Student: The site that interests me has a loop leucine wedged in sequence between a proline and a tyrosine. It belongs to a ribosomal protein S18 acetylase RimI-like enzyme from Bacillales, possibly just one domain of it.

Target: MEEVRIVNDLTDVDWEELQSLFHAVGWDRPSAEKLKIAFTSSYLVSLAYLDGKLIGCGRVISDGQFYGSIYDVIVHPLYQGNKIGKKVMDNILHKMSDIPFIHLTATHGKEGFYNKLGLRKHKTAMARYLDANKEKEYLE

Starting minibinder: DDDDDDDDDDEDEEEARQIFREFAAKIYDAHYAQLRGGSSDDYISYLEAQRSDVYDAMDEARRRFADNPKVQRLLLERLENLLERIEDLLRRQ

In silico complex, binder last:
């Protein structure tokens, strides 16, 4: 029986496979090299494998002391509905359990998913986008 | 409580899961190979063949799991979702 395996290091990452995961969810701009830079610079990575295939991920930027920001929580479309996002997030939140403040910005329609994990809307969050389309879509 | 149904359902559930995963793996590998420079015509033809095979698998699921409606319904729902994703991949070409 195959189970989802969570891996917290980058030793065996196929960076073009990671790029294909981003492309599969519609994020087709990052090169494999930029993804390598971003993931290698992350405080924590969470990579989900099934049958030897990279089917989900998430990463954290953090000082390891006070603050953490969660980015790029992604589940391959062909494998959605199998609780893979929850497994990635449970792994991240467990590893970050001593960090007093963890935050993320959810894409539209995903707020319920994060609410079930114990995250709630932040009353004073502030953000800036250089992309005017994203500014219009996400900022008041 | 008598939960002997769970043992028979576990075997059927595992079989159904493998059917779906085999298709999902084929589509995953094809998409990954396409992004690495594969031929669009070959990719499209492959996806179309897989779509046909998924329809055949749905017909077989209706017969194979006729006596296990819970597993049949779950597998058919997953195969329908797989068809929708194949259509999305084809549309992107």
């Amino acid at each position: 029986m195959e189970e989802v395996r969570i891996v917290n290091d980058l030793t065996d990452v196929d960076w073009e496979e990671l790029q294909s995961l981003f492309h599969a969810v519609g994020w087709d701009r990052p090169s494999a090299e930029k993804l390598k830079i971003a993931f290698t610079s992350s405080y924590l990575v969470s990579l989900a494998y099934l049958d030897g295939k990279l089917i989900g991920c998430g990463r954290v930027i953090s000082d390891g002391q006070f603050y953490g920001s969660i980015y790029d929580v992604i589940v391959h479309p062909l494998y959605q509905g199998n609780k893979i996002g929850k497994k990635v997030m449970d792994n991240i939140l467990h590893k970050m359990s001593d960090i007093p403040f963890i935050h993320l910005t959810a894409t539209h329609g995903k707020e319920g998913f994060y609410n079930k994990l114990g995250l709630r809307k932040h009353k004073t969050a502030m953000a800036r986008y250089l992309d005017a389309n994203k500014e219009k879509e996400y900022l008041e | 409580d008598d939960d002997d149904d769970d043992d028979d359902d576990d075997e059927d559930e595992e079989e159904a899961r493998q059917i779906f995963r085999e298709f999902a793996a084929k589509i995953y590998d094809a998409h990954y190979a396409q992004l690495r420079g594969g031929s669009s015509d070959d990719y499209i033809s492959y996806l179309e063949a897989q779509r046909s095979d998924v329809y055949d698998a749905m017909d077989e699921a209706r017969r194979r799991f006729a006596d296990n409606p819970k597993v049949q319904r779950l597998l058919l729902e997953r195969l329908e979702n797989l068809l929708e994703r194949i259509e999305d991949l084809l549309r992107r070409q």

Tutor: That is the target's Leu78, which the binder's first and third helices both touch. The first also lies along the target helix bearing Glu16, Ser20 and His23. All structures and mutation effects here come from computation, not measurement.

Student: The binder's Glu77, in helix 3, has no steady target contact. Should E77Q bind better or worse than the start?

Tutor: Neither, the prediction is about the same. Glutamine finds no partner either, so the start remains the current lead.

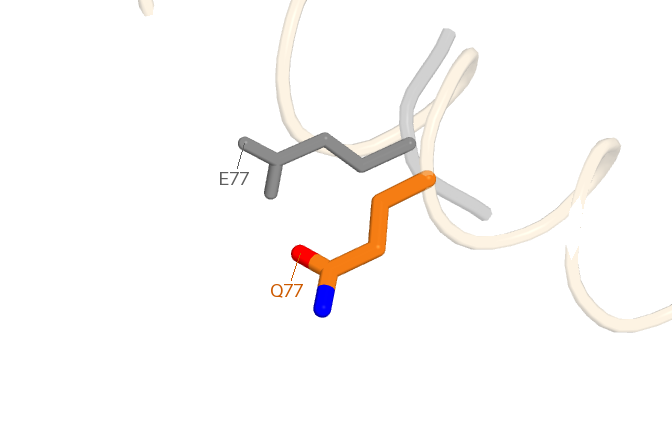
E77Q, with no target residue near enough to draw; close-ups show old side chains in gray, new ones in orange and target residues in blue. Here and below, any dashes link polar atoms that lie close in one sampled model; some don't hold up in repeat predictions, and the text doesn't count them.

Student: Asp29, in binder helix 1, forms a salt bridge with the target's Lys53. Verdict on D29Q?

Tutor: Strongly detrimental in the model, which no longer places the binder with confidence. Glutamine is longer and uncharged, so the likely cause is losing that charge pair. Aspartate stays.

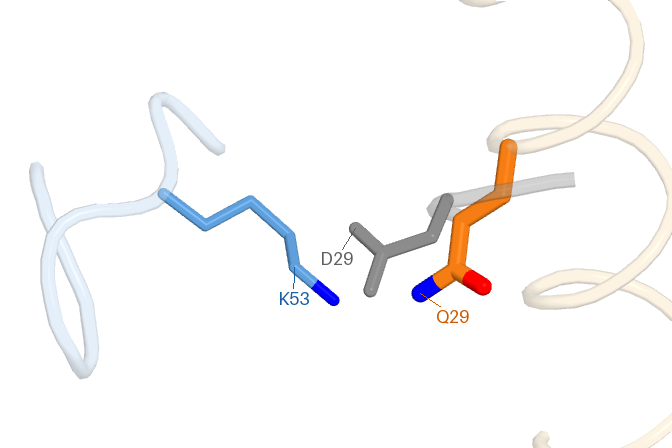
D29Q beside the target's Lys53.

Student: Leu35, on the same helix, rests against the target's Ser20 and His23. True or false: L35K changes little.

Tutor: False; predicted binding deteriorates sharply, and no reliable docked arrangement emerges. Leucine probably covers this patch in a way that a flexible, charged lysine cannot. We keep leucine.

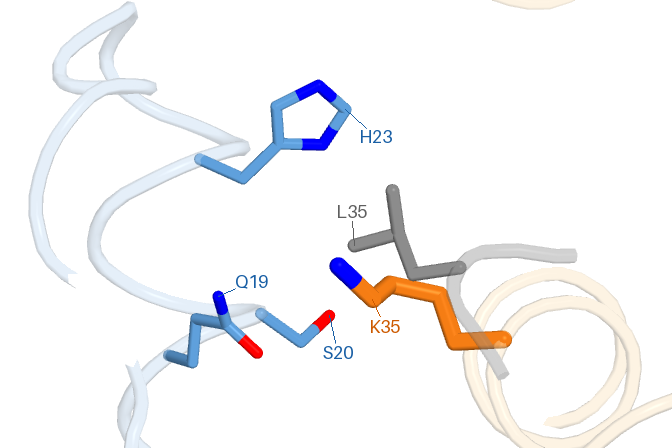
L35K with the target's Gln19, Ser20 and His23.

Student: Arg85, in binder helix 3, lies against the target's Pro77 and Leu78. Is R85F expected to keep, gain or lose binding?

Tutor: Likely to gain a great deal, and it becomes the current lead. Phenylalanine retains those neighbours and adds the target's Ala24 and His76. A nonpolar ring plausibly suits this largely hydrophobic patch better than a charged chain. The binder's Asn81 also hydrogen-bonds to the Pro77 backbone, and its Arg92 to the target's His23.

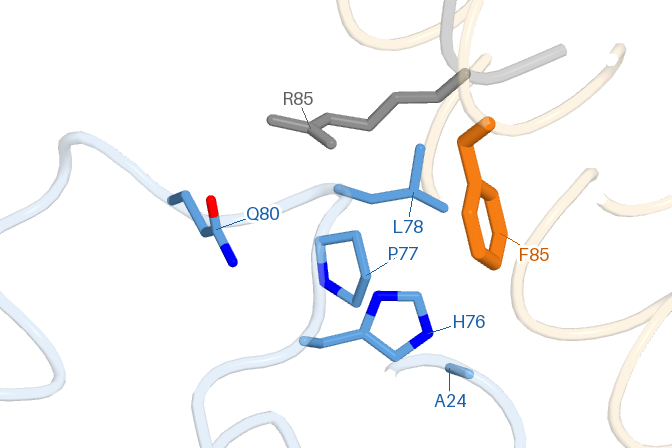
R85F among the target's Ala24, His76, Pro77, Leu78 and Gln80.

Student: Nearby Asp88 has no stable contact with the target. Is D88Q worth ordering over the current lead?

Tutor: It is predicted to bind about equally, so it is set aside. Glutamine only grazes the target's Ala24. The binder's Arg92 gains a salt bridge with the target's Asp28, while some contacts elsewhere lapse.

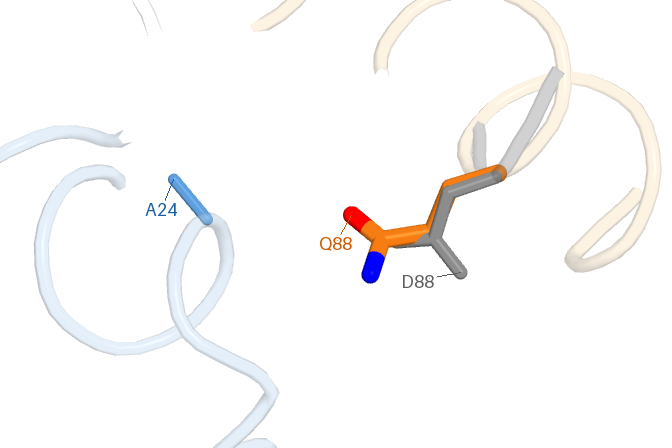
D88Q near the target's Ala24.

Student: Arg17, in binder helix 1, packs against the target's Glu2 and forms a salt bridge with it. Your call on R17M?

Tutor: Neutral in the model, and not retained. Methionine merely brushes the target's Met1, and the bridge from the binder's Arg21 to the target's Asp51 also disappears. These charge pairs seem to contribute little.

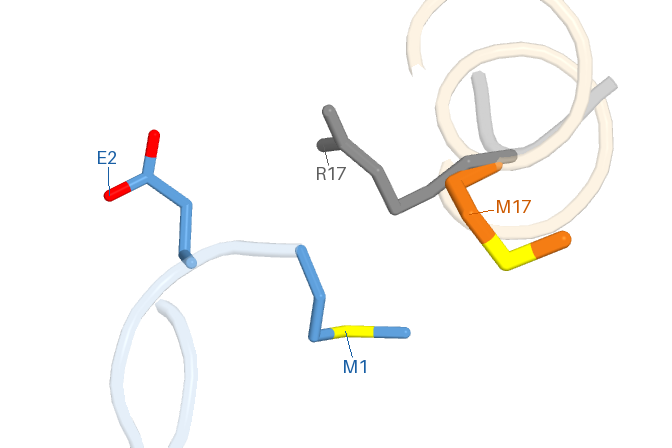
R17M with the target's Met1 and Glu2.

Student: The binder's Phe20, in helix 1, skims the target's Leu78, while Phe85 sits against Ala24, His76, Pro77 and Leu78. True or false: F20Y+F85L makes little difference.

Tutor: False; computed binding falls steeply, and the pair is discarded. Tyr20 packs on Leu78 and hydrogen-bonds to its backbone, but Leu85 no longer reaches Ala24 or His76, and the binder's Asn81 loses its bond to Pro77. I suspect the missing ring at 85, though neither mutation appears alone.

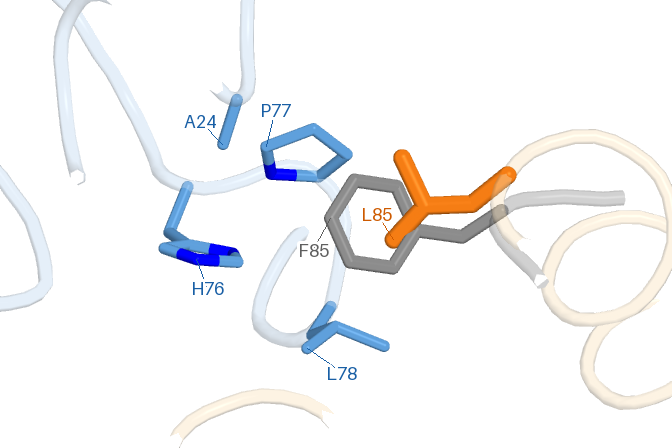
F85L with the target's Ala24, His76, Pro77 and Leu78.

Student: Arg36, in binder helix 1, makes a salt bridge with the target's Glu16. What should I expect of R36K?

Tutor: It is likely to keep its binding, leaving the current lead unchanged. Lysine lies against Glu16 without the bridge, suggesting that this particular pairing is dispensable.

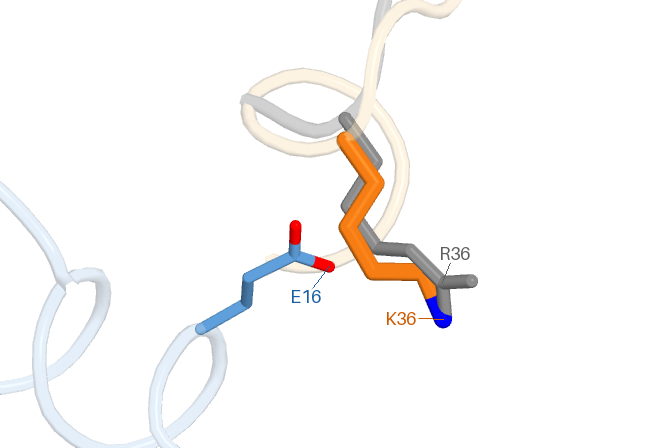
R36K beside the target's Glu16.

Student: Tyr32, a turn earlier, hydrogen-bonds to the target's Asp14 and packs against Glu16, Glu17 and Ser20. Would Y32L bind better or worse?

Tutor: Better; predicted binding improves, and this is now the current lead. Leucine preserves the packing without the hydrogen bond, while the binder's Arg36 gains a salt bridge to Asp14. Perhaps the smaller side chain gives arginine access to that acid. The binder's Phe20 also settles onto the target's Leu78, and its Arg92 pairs with the target's Asp28.

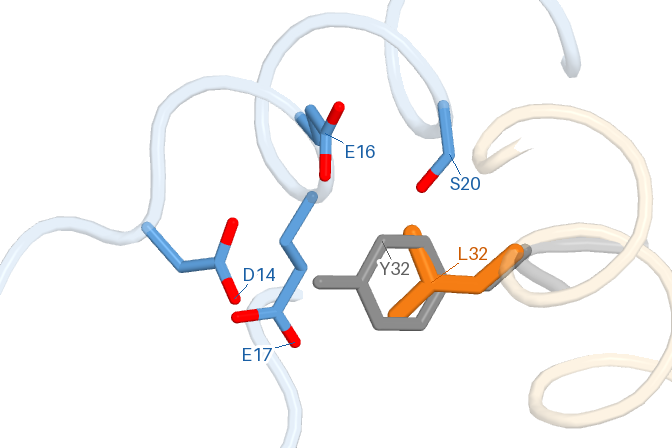
Y32L with the target's Asp14, Glu16, Glu17 and Ser20.

Student: In binder helix 1, Glu14 just reaches the target's Met1, and Arg21 forms a salt bridge with its Asp51. Verdict on E14Q+R21K?

Tutor: Neutral by prediction, so neither is adopted. Gln14 has no steady contact, and Lys21 maintains the bridge, as another positive side chain reasonably would.

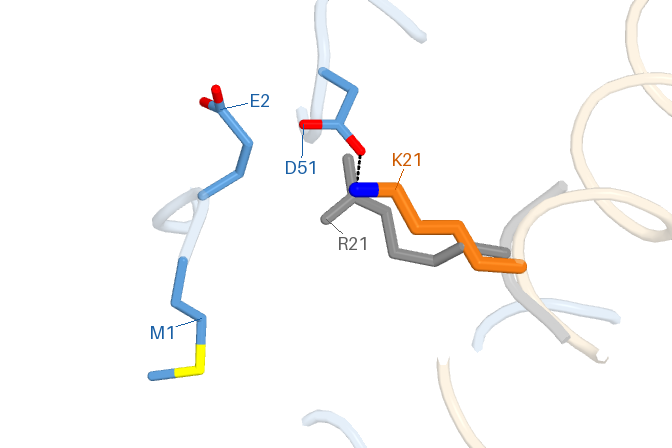
R21K, with the target's Met1, Glu2 and Asp51 drawn.

Student: The binder's Phe20 and, from helix 3, Leu82 both lean on the target's Leu78. True or false: F20W+L82V hardly matters.

Tutor: False; modelled binding improves, and both enter the current lead. Tryptophan hydrogen-bonds to the Leu78 backbone and packs against the target's Tyr79 and Asn82, while valine stays on Leu78. A broad ring with an NH donor could suit this loop, but the credit cannot be divided. Tyr20 bonds to that backbone too in the much poorer F20Y+F85L, so the bond guarantees nothing.

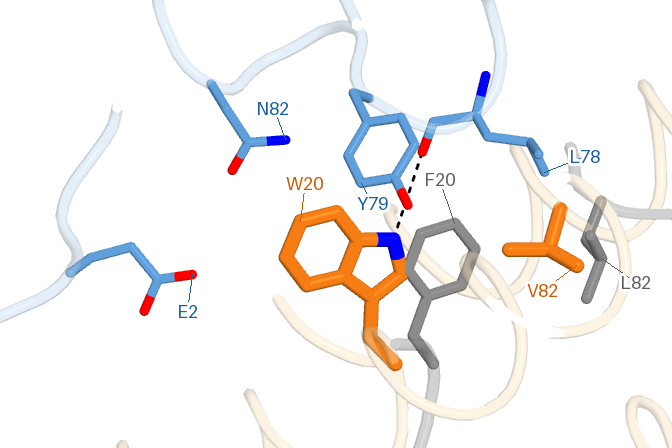
F20W and L82V with the target's Glu2, Leu78, Tyr79 and Asn82.

Student: Tyr46 and Arg63, in binder helix 2, have no lasting target contacts. Does Y46F+R63V keep, gain or lose binding?

Tutor: Likely to keep it. Both replacements also stay off the interface, and neither is carried forward.

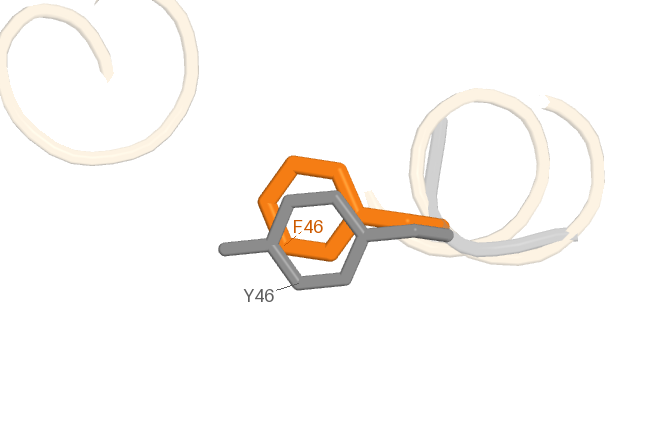
Y46F, with no target residue close enough to show.

Student: Ile27, in binder helix 1, packs against the target's Leu78. Would you order I27V instead?

Tutor: The model rates it about the same, so isoleucine stays. Valine still meets Leu78, suggesting that the extra carbon is unnecessary.

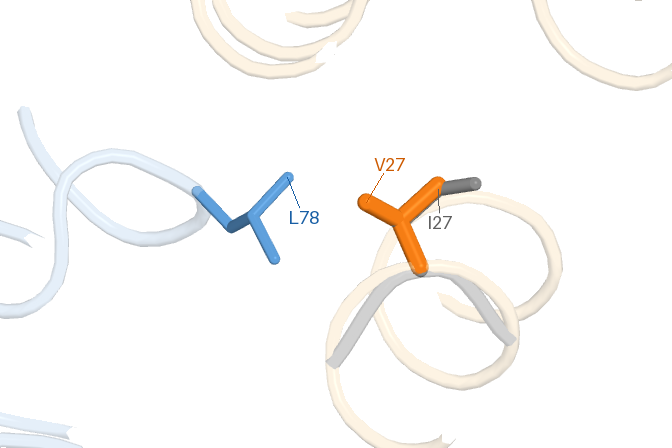
I27V against the target's Leu78.

Student: Leu74, in binder helix 3, makes no steady contact with the target. Verdict on L74K?

Tutor: Predicted to be neutral, and left out. Lysine hydrogen-bonds to the backbone of the target's Gly81, but other contacts fade, including the binder's His31 bond to the target's His23. The changes may cancel.

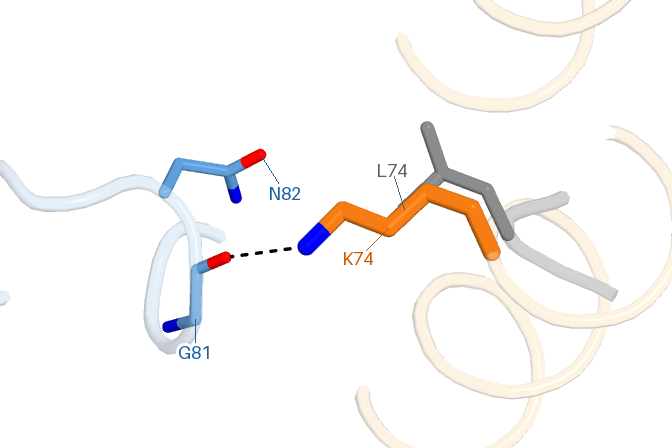
L74K near the target's Gly81 and Asn82.

Student: Ser39, in a binder loop, has no regular target partner. True or false: S39D changes binding very little.

Tutor: True, as computed. Aspartate has no partner either, and serine remains.

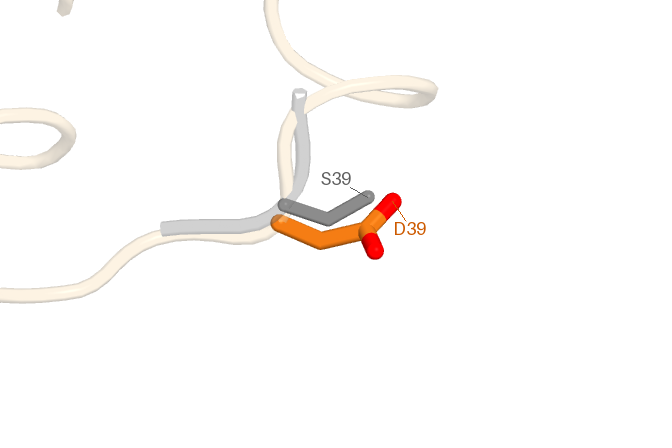
S39D, with no target residue within drawing range.

Student: The binder's Asp67, in a loop, and Lys70, in helix 3, also lack steady target contacts. What is expected of D67G+K70R?

Tutor: Likely to keep its binding, so the current lead stands. Neither new residue engages the target, although the binder's Arg78 picks up a hydrogen bond to the backbone of the target's Gly81.

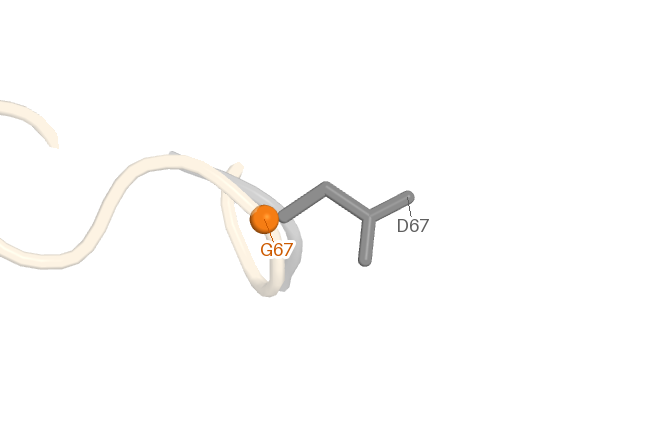
D67G, with no target residue nearby to display.

Student: Which mutant is best overall?

Tutor: The one carrying F20W+Y32L+L82V+R85F. It is predicted to bind far better than the start, with a confidently modelled interface.

Final design: DDDDDDDDDDEDEEEARQIWREFAAKIYDAHLAQLRGGSSDDYISYLEAQRSDVYDAMDEARRRFADNPKVQRLLLERLENVLEFIEDLLRRQ

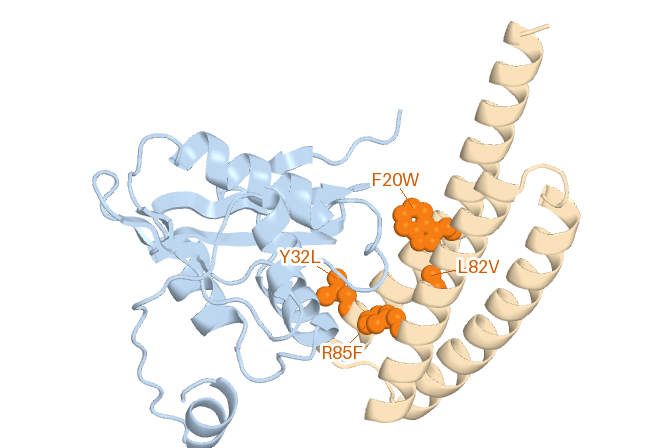
The final complex, with the target pale blue, the binder pale orange and side chains that differ from the start as orange spheres.

Student: So what does this target want from a binder?

Tutor: The predictions favor nonpolar cover around its Leu78 loop: an aromatic ring at binder position 85, reaching Ala24 and His76, and isoleucine or valine at 27. Tryptophan at 20 and valine at 82 are supported as a pair.

Along helix 1, they favor aspartate at 29 facing the target's Lys53, leucine at 35 over its Ser20, and leucine rather than tyrosine at 32. The binder's Tyr28, which hydrogen-bonds to the target's Glu17 and Leu54 backbone, looks central, but no mutant tests it.

They argue against glutamine at 29, lysine at 35 and, less certainly, shrinking the ring at 85. Swapping the arginines at 17, 21 or 36, or changing residues away from the interface, brings little predicted benefit.